Student: The target is a bacterial thioesterase: MSTAVRPATSEFIAFAQSWRFRLYLLRMLPSAFFAGLRVRAISPTECAVSVPFRWFSQNPFRSIYFACLAMGGELAAGLLAMAHLHRLQPSVSMLVTHCEAEFVKKATDVAVFTCADGDLLRSAIEESVRSGEGCTVPVRSVGRNAAGEIVALFTITWSFRPRQPRAMAPLAEVQS

The starting minibinder is: DDAEEIRRLRARAVEGDREAARAYVRLGRRVNERDIREALAEKRERRARRGPNADVPDEDEYVG

A model of the two together, with the target as the first chain:
Amino acid sequence: MSTAVRPATSEFIAFAQSWRFRLYLLRMLPSAFFAGLRVRAISPTECAVSVPFRWFSQNPFRSIYFACLAMGGELAAGLLAMAHLHRLQPSVSMLVTHCEAEFVKKATDVAVFTCADGDLLRSAIEESVRSGEGCTVPVRSVGRNAAGEIVALFTITWSFRPRQPRAMAPLAEVQS
Amino acid sequence: DDAEEIRRLRARAVEGDREAARAYVRLGRRVNERDIREALAEKRERRARRGPNADVPDEDEYVG
């Protein structure tokens, strides 16, 4: 049970809203940077990411390329996971193991993806630490156009696994 | 009206209004389940209503 947001989670959230996050994307996730993805809101439970309709994000049919939509949908969930993993001890790896998409309407203007499953992600991360085993959780990201209409839905299944304690794994293998 | 509030808050959020962005996410949390259900039902109904004419995809279905 969590009664409060970890300070490290708040630190990551502040970072994700800062100008330094743009630099981080350029260096570490350039596809998201050049596609123009922007974090519009983030809290411990919710995140909103915009995907613009522009030359670099378009498909040949005058709409947003589905891969850019998927990037936005995934990033909205992934940032929530990263916020709860930030400086967590023991460290926990994160991996997308499954992605489902429903494309409802053509996206011809800025699509904004929201994920409200931060508590599910936190709970899965905490369970993986508690049990010492992997834990998976599907979360949903909803994309809407300027008119407020749903254009795409992504279900992203995240797998969290504590890195076996290096003090227990590498030292235990050698010294126990 | 939720639809109009969604449009208004989203527009402000895209322009960088952080409070509007937070309000937009909170509103979505309240309405998404209904709106998703309705959107998927509408998509199914659109496809069903195309009958014999549905063999030619329209642009609204292609998101490639």
């Amino acid at each position: 049970m969590s009664t409060a947001v970890r300070p490290a989670t708040s630190e990551f959230i502040a970072f994700a809203q800062s100008w330094r996050f743009r630099l981080y994307l350029l260096r570490m996730l350039p596809s998201a940077f050049f596609a123009g993805l922007r974090v519009r809101a983030i809290s411990p439970t919710e995140c909103a990411v915009s995907v613009p309709f522009r030359w670099f994000s378009q498909n040949p049919f005058r709409s947003i390329y589905f891969a850019c939509l998927a990037m936005g949908g995934e990033l909205a969930a992934g940032l929530l996971a990263m916020a709860h993993l930030h400086r967590l001890q023991p460290s926990v790896s994160m991996l997308v193991t499954h992605c489902e998409a429903e494309f409802v309407k053509k996206a011809t203007d800025v699509a904004v993806f929201t994920c409200a499953d931060g508590d599910l992600l936190r709970s899965a991360i905490e369970e993986s630490v508690r049990s010492g085993e992997g834990c998976t959780v599907p979360v949903r990201s909803v994309g809407r156009n300027a008119a407020g209409e749903i254009v795409a839905l992504f279900t992203i299944t995240w797998s969290f696994r504590p890195r076996q304690p290096r003090a227990m794994a590498p030292l235990a293998e050698v010294q126990s | 009206d939720d639809a109009e509030e969604i449009r208004r808050l989203r527009a402000r959020a895209v322009e960088g209004d952080r409070e509007a962005a937070r309000a937009y996410v909170r509103l979505g949390r309240r309405v998404n389940e209904r709106d998703i259900r309705e959107a998927l039902a509408e998509k199914r109904e659109r496809r069903a209503r195309r009958g014999p004419n549905a063999d030619v995809p329209d642009e609204d279905e292609y998101v490639g």

All structures and binding effects here are computed, not measured.

What does Val25Ile do to the binder?

Tutor: Val25, in the second helix, rests against target Glu46. The substitution gives a predicted gain, and this variant becomes the template for further changes. Ile25 keeps that contact and also reaches target Cys47, Ala48 and Thr114, so its extra carbon probably fills space over these strands.

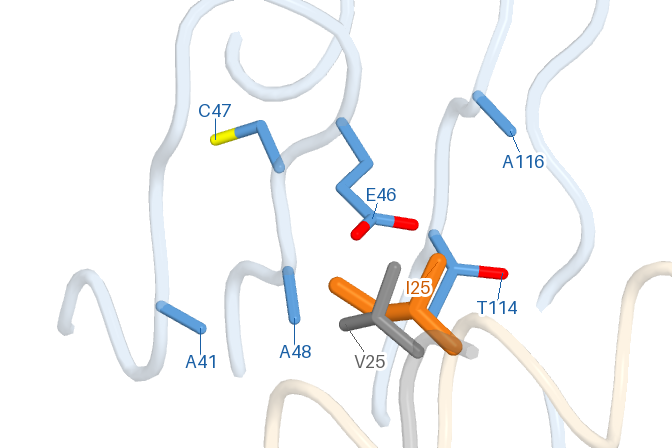
Val25Ile near target Glu46, Cys47, Ala48 and Thr114, with the old side chain gray, the new one orange and target residues blue. Throughout, dashed lines are the polar contacts of just the one model drawn; some don't hold up in repeat predictions, and the text doesn't count them.

Student: What about Ala39Ile, farther along that helix?

Tutor: Ala39 only grazes target Val104 and Ile150. Predicted affinity is about unchanged, so the template stays. Ile39 packs against both, but binder Tyr24 and Asp35 lose packing with target Arg144, which may offset the added contact.

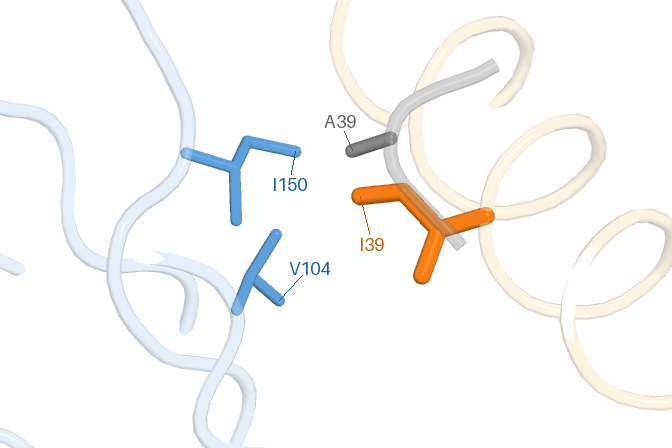
Ala39Ile beside target Val104 and Ile150.

Student: How does Arg18Phe + Glu33Asp + Ile36Leu fare?

Tutor: Arg18 hydrogen-bonds to the backbone of target Gln17, Glu33 forms a salt bridge with target Arg140, and Ile36 lies against target Arg140, Ile150 and Leu153. The predicted effect is neutral, and none is kept. Phe18 leans on target Arg40 instead, Asp33 preserves the bridge, and Leu36 retains the two nonpolar partners. Individual effects could be small or could cancel.

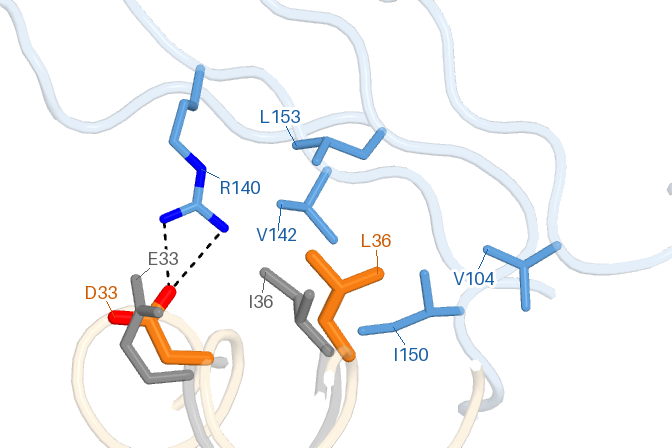
Ile36Leu and Glu33Asp with target Arg140, Ile150 and Leu153.

Student: And Val31Gln?

Tutor: Val31, in the second helix, has only marginal contact with target Arg144. There is a large predicted loss, so valine stays. Gln31 is just as marginal, and its own contacts do not explain the result. In the binder's first helix, however, Ile6 loses target Arg144 and Gly148, and Val14 loses target Val110. Perhaps Val31 helps hold the helices in position.

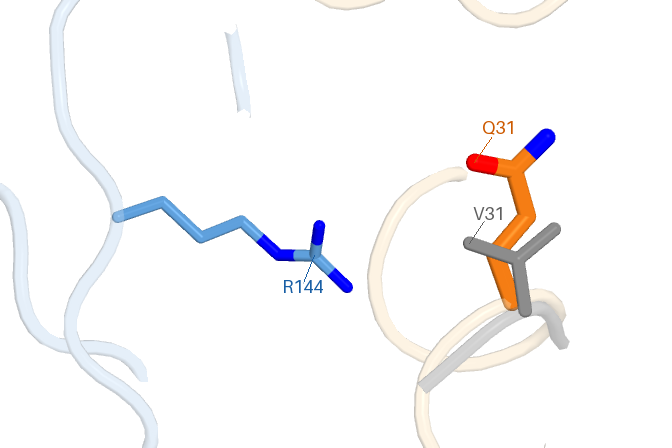
Val31Gln near target Arg144.

Student: What happens with Ala39Ser?

Tutor: Ala39 still just brushes target Val104 and Ile150. By the model, the variant is about as likely to bind as the template, which stands. Serine touches the same pair just as lightly, suggesting room for a small polar group.

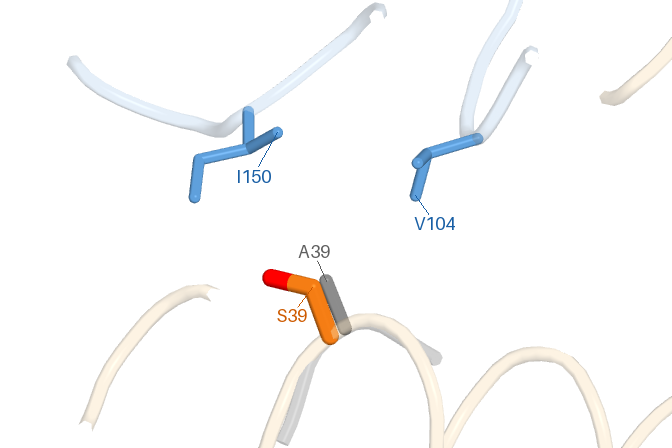
Ala39Ser next to target Val104 and Ile150.

Student: What does Tyr24Glu do?

Tutor: Tyr24, in the second helix, covers target Val112, Thr114 and Arg144. Predicted affinity falls, and tyrosine is retained. Glu24 finds no stable partner, while binder Arg10 loses its hydrogen bond to target Val110. A short, charged side chain probably cannot replace the ring's broad packing surface.

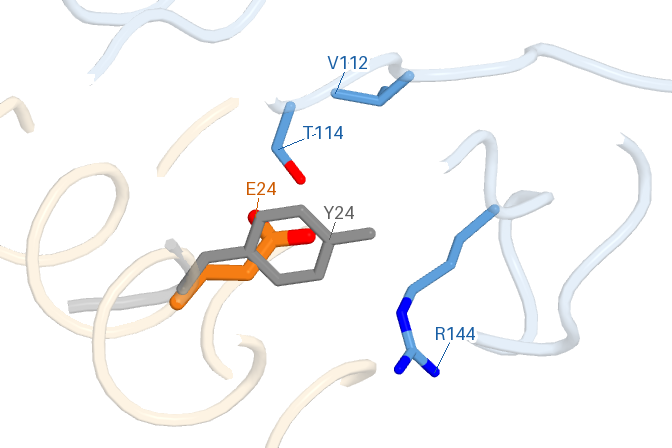
Tyr24Glu with target Val112, Thr114 and Arg144.

Student: How about Arg22Ile + Glu33Gln + Glu42Leu?

Tutor: All lie in the second helix. Arg22 skims target Ala41, Ile42 and Glu46, Glu33 pairs with target Arg140, and Glu42 has no lasting target contact. The combination is computed to be unfavorable and is dropped. Ile22 remains peripheral, Leu42 finds no partner, and uncharged Gln33 loses the salt bridge. That loss is a plausible cause, though the variant does not isolate it.

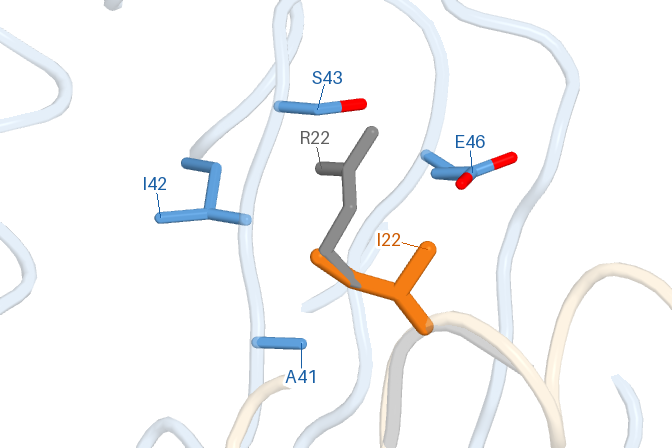
Arg22Ile near target Ala41, Ile42 and Glu46.

Student: And Arg29Lys?

Tutor: In the template, Arg29 reaches from the second helix to target Ala116. Predicted affinity holds level, so arginine stays. Lys29 keeps that contact and adds a salt bridge with target Glu46. The cost of taking charged groups out of water may offset their attraction.

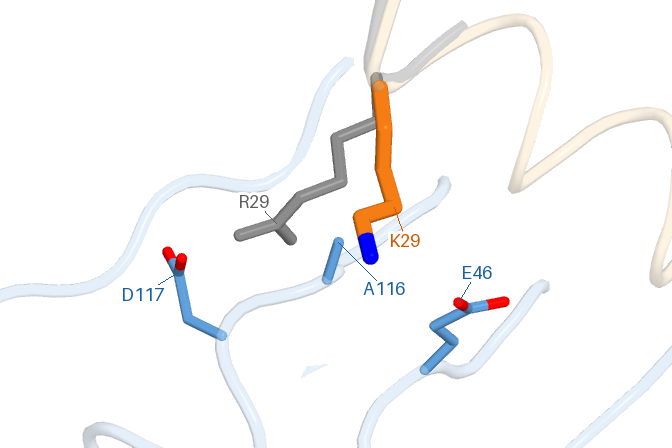
Arg29Lys beside target Glu46 and Ala116.

Student: What about Arg7Met, in the first helix?

Tutor: Arg7 lies against target Ala147. The substitution is computed to be neutral and is not adopted. Met7 makes the same contact, which suggests that this packing needs no positive charge.

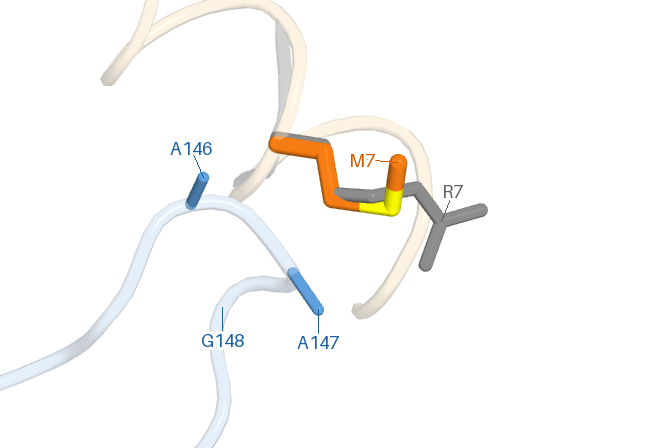
Arg7Met by target Ala146, Ala147 and Gly148.

Student: And Arg10Gln, one turn along?

Tutor: Arg10 hydrogen-bonds to the backbone of target Val110 and Asn145, and packs against target Val112, Asn145 and Ala146. The predicted effect is positive, so Gln10 joins Ile25 in the template. It keeps the Val112 contact and bonds to the target backbone at Arg144, Asn145 and Ala146. An amide can both donate and accept hydrogen bonds, which may suit this stretch better than arginine, whose side chain only donates.

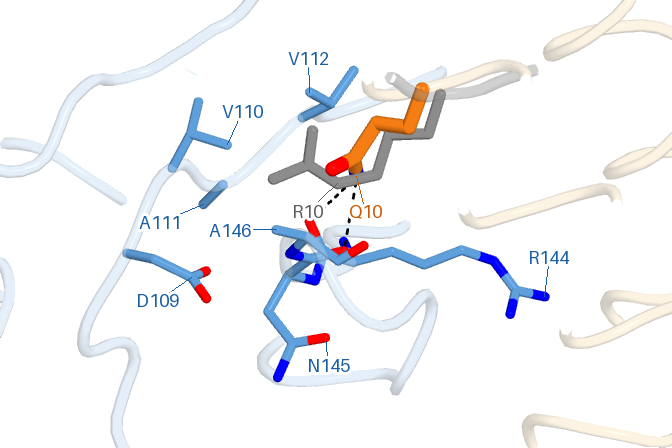
Arg10Gln among target Val110, Val112, Arg144, Asn145 and Ala146.

Student: What comes of Arg7Ile + Ile25Ala + Glu61Leu?

Tutor: Arg7 touches target Ala147, Ile25 spans target Glu46, Cys47 and Ala48, and Glu61, in the binder's tail, has no regular partner. Predicted affinity falls sharply, leaving the template as it is. Ile7 keeps its contact and Leu61 hardly reaches the target, while Ala25 retains only a faint touch on Glu46. Lost packing at position 25 is a likely contributor, but the other substitutions may share the blame.

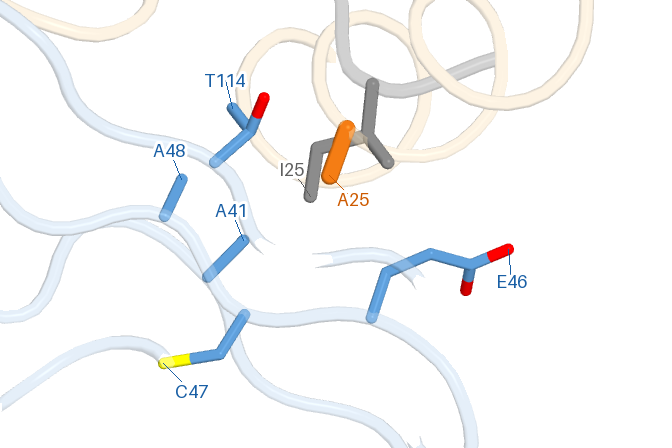
Ile25Ala with target Glu46, Cys47 and Ala48.

Student: What comes of Ile25Val + Gly28Leu + Tyr62Lys?

Tutor: Ile25 covers that same patch, while neither Gly28 in the second helix nor Tyr62 in the tail holds a steady target contact. Predicted affinity rises, and all three enter the template. Val25 touches only target Glu46, but Leu28 now packs against target Thr114 and Arg144, and Lys62 against target Phe66 and Phe103. Leucine may fill a gap and stiffen the helix, and lysine's long chain can lie along aromatic rings. No single substitution can be given the credit.

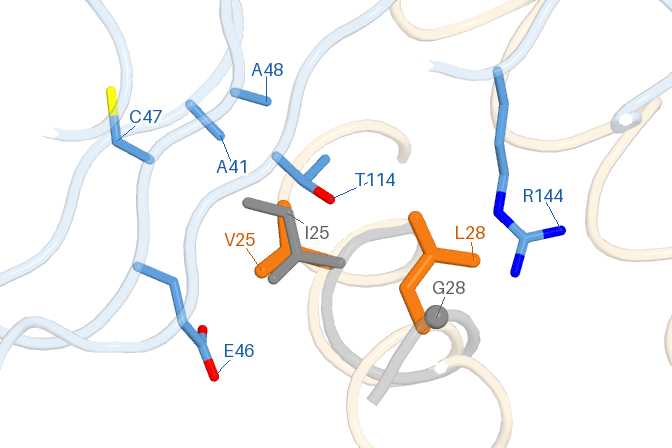
Ile25Val and Gly28Leu near target Glu46, Thr114 and Arg144.

Student: What does Glu33Asp do alone?

Tutor: Glu33 makes the salt bridge with target Arg140. There is no appreciable predicted change, and glutamate stays. Asp33 forms the same bridge, so charge seems to matter more than length here.

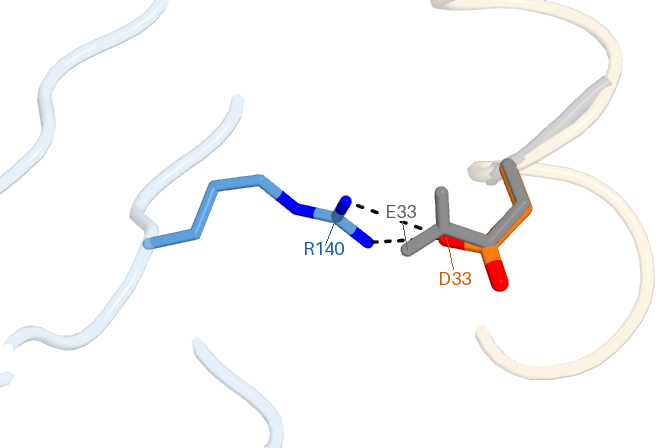
Glu33Asp facing target Arg140.

Student: And Ala39Trp?

Tutor: In this template, Ala39 sits against target Ile150. By the model, the variant is less likely to bind, and it is set aside. Trp39 reaches target Glu102, Val104 and Leu153, but binder Leu28 loses target Thr114 and binder Glu33 loses its salt bridge. Since serine and isoleucine are tolerated in an earlier template, the much bulkier ring probably shifts the helix.

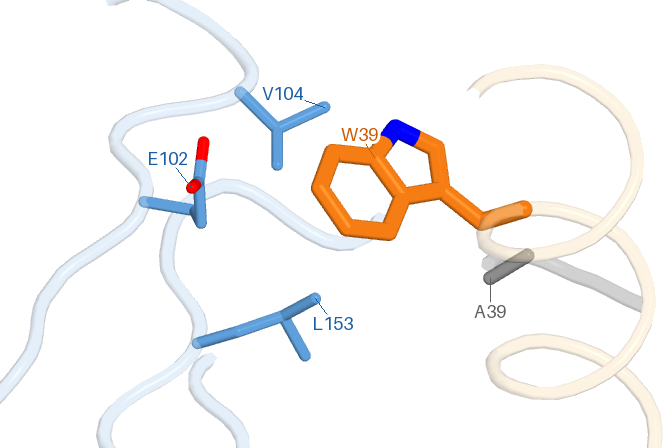
Ala39Trp near target Glu102, Val104 and Leu153, with the old binder laid onto the new pose.

Student: How does Ala13Glu + Arg46Asp + Asp60Glu turn out?

Tutor: Ala13, in the first helix, lightly touches target Arg40. Arg46, in the second, hydrogen-bonds to the backbone of target Val104, and Asp60 in the tail grazes target Lys106. The predicted effect is strongly negative, so none is carried forward. Glu13 gains a salt bridge with target Arg40, but binder Val14 loses its backbone hydrogen bond to that residue, and Asp46 and Glu60 have no stable partners. Binder Gln10 also loses its bond to target Arg144. The lost hydrogen bonds may outweigh the new charge pair, though the three effects cannot be separated.

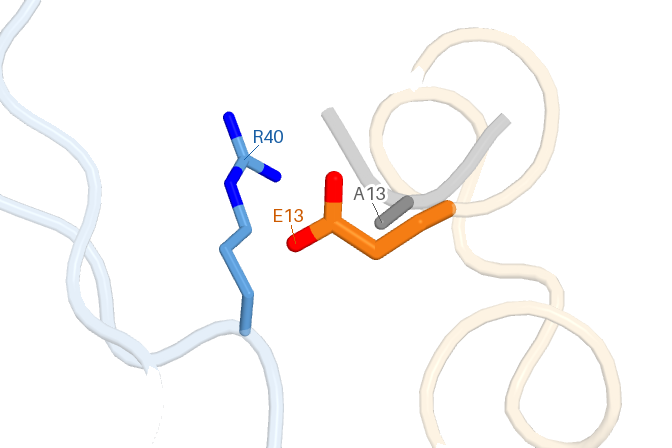
Ala13Glu beside target Arg40.

Student: What does Tyr24Glu do now that Gln10 and Leu28 are present?

Tutor: Here Tyr24 packs only against target Thr114. The result is again a predicted loss, and tyrosine stays. Glu24 makes no lasting contact, and binder Asn32 loses its packing with target Val142. Agreement across two templates suggests that this surface suits the ring better than a carboxylate.

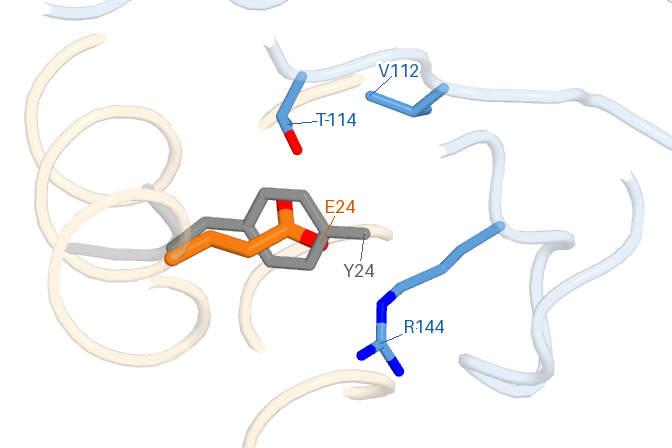
Tyr24Glu near target Val112, Thr114 and Arg144.

Student: Which design is best overall?

Tutor: The current template, with a large predicted gain over the start and a confidently modelled interface. It carries Arg10Gln + Gly28Leu + Tyr62Lys, position 25 having returned to valine.

Its sequence is: DDAEEIRRLQARAVEGDREAARAYVRLLRRVNERDIREALAEKRERRARRGPNADVPDEDEKVG

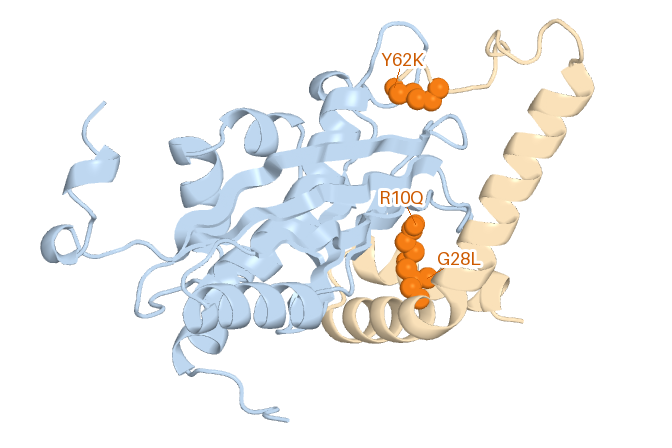
The final complex, with the target pale blue, the binder pale orange and side chains that differ from the start as orange spheres.

Student: So what does this target want from a binder?

Tutor: The predictions favor an amide at binder position 10, bonding to the target backbone at Arg144 and Asn145, and nonpolar packing around target Thr114. That means tyrosine at binder position 24 and valine or isoleucine at 25, with isoleucine preferred while 28 is glycine. Leu28 and Lys62 are favored as part of a combination with Val25.

Around that patch, the modelled interface uses an acid of either length at binder position 33 for target Arg140, and a branched nonpolar residue at 36 for target Ile150 and Leu153. Binder Val14 and Arg46 add hydrogen bonds, and Asp35 and Lys43 form salt bridges with target Arg144 and Glu102, though no variant isolates these four.

The predictions disfavor glutamate at binder position 24, glutamine at 31 and tryptophan at 39. More broadly, they favor preserving the existing packing and hydrogen bonds over adding a bulky group or a salt bridge at their expense.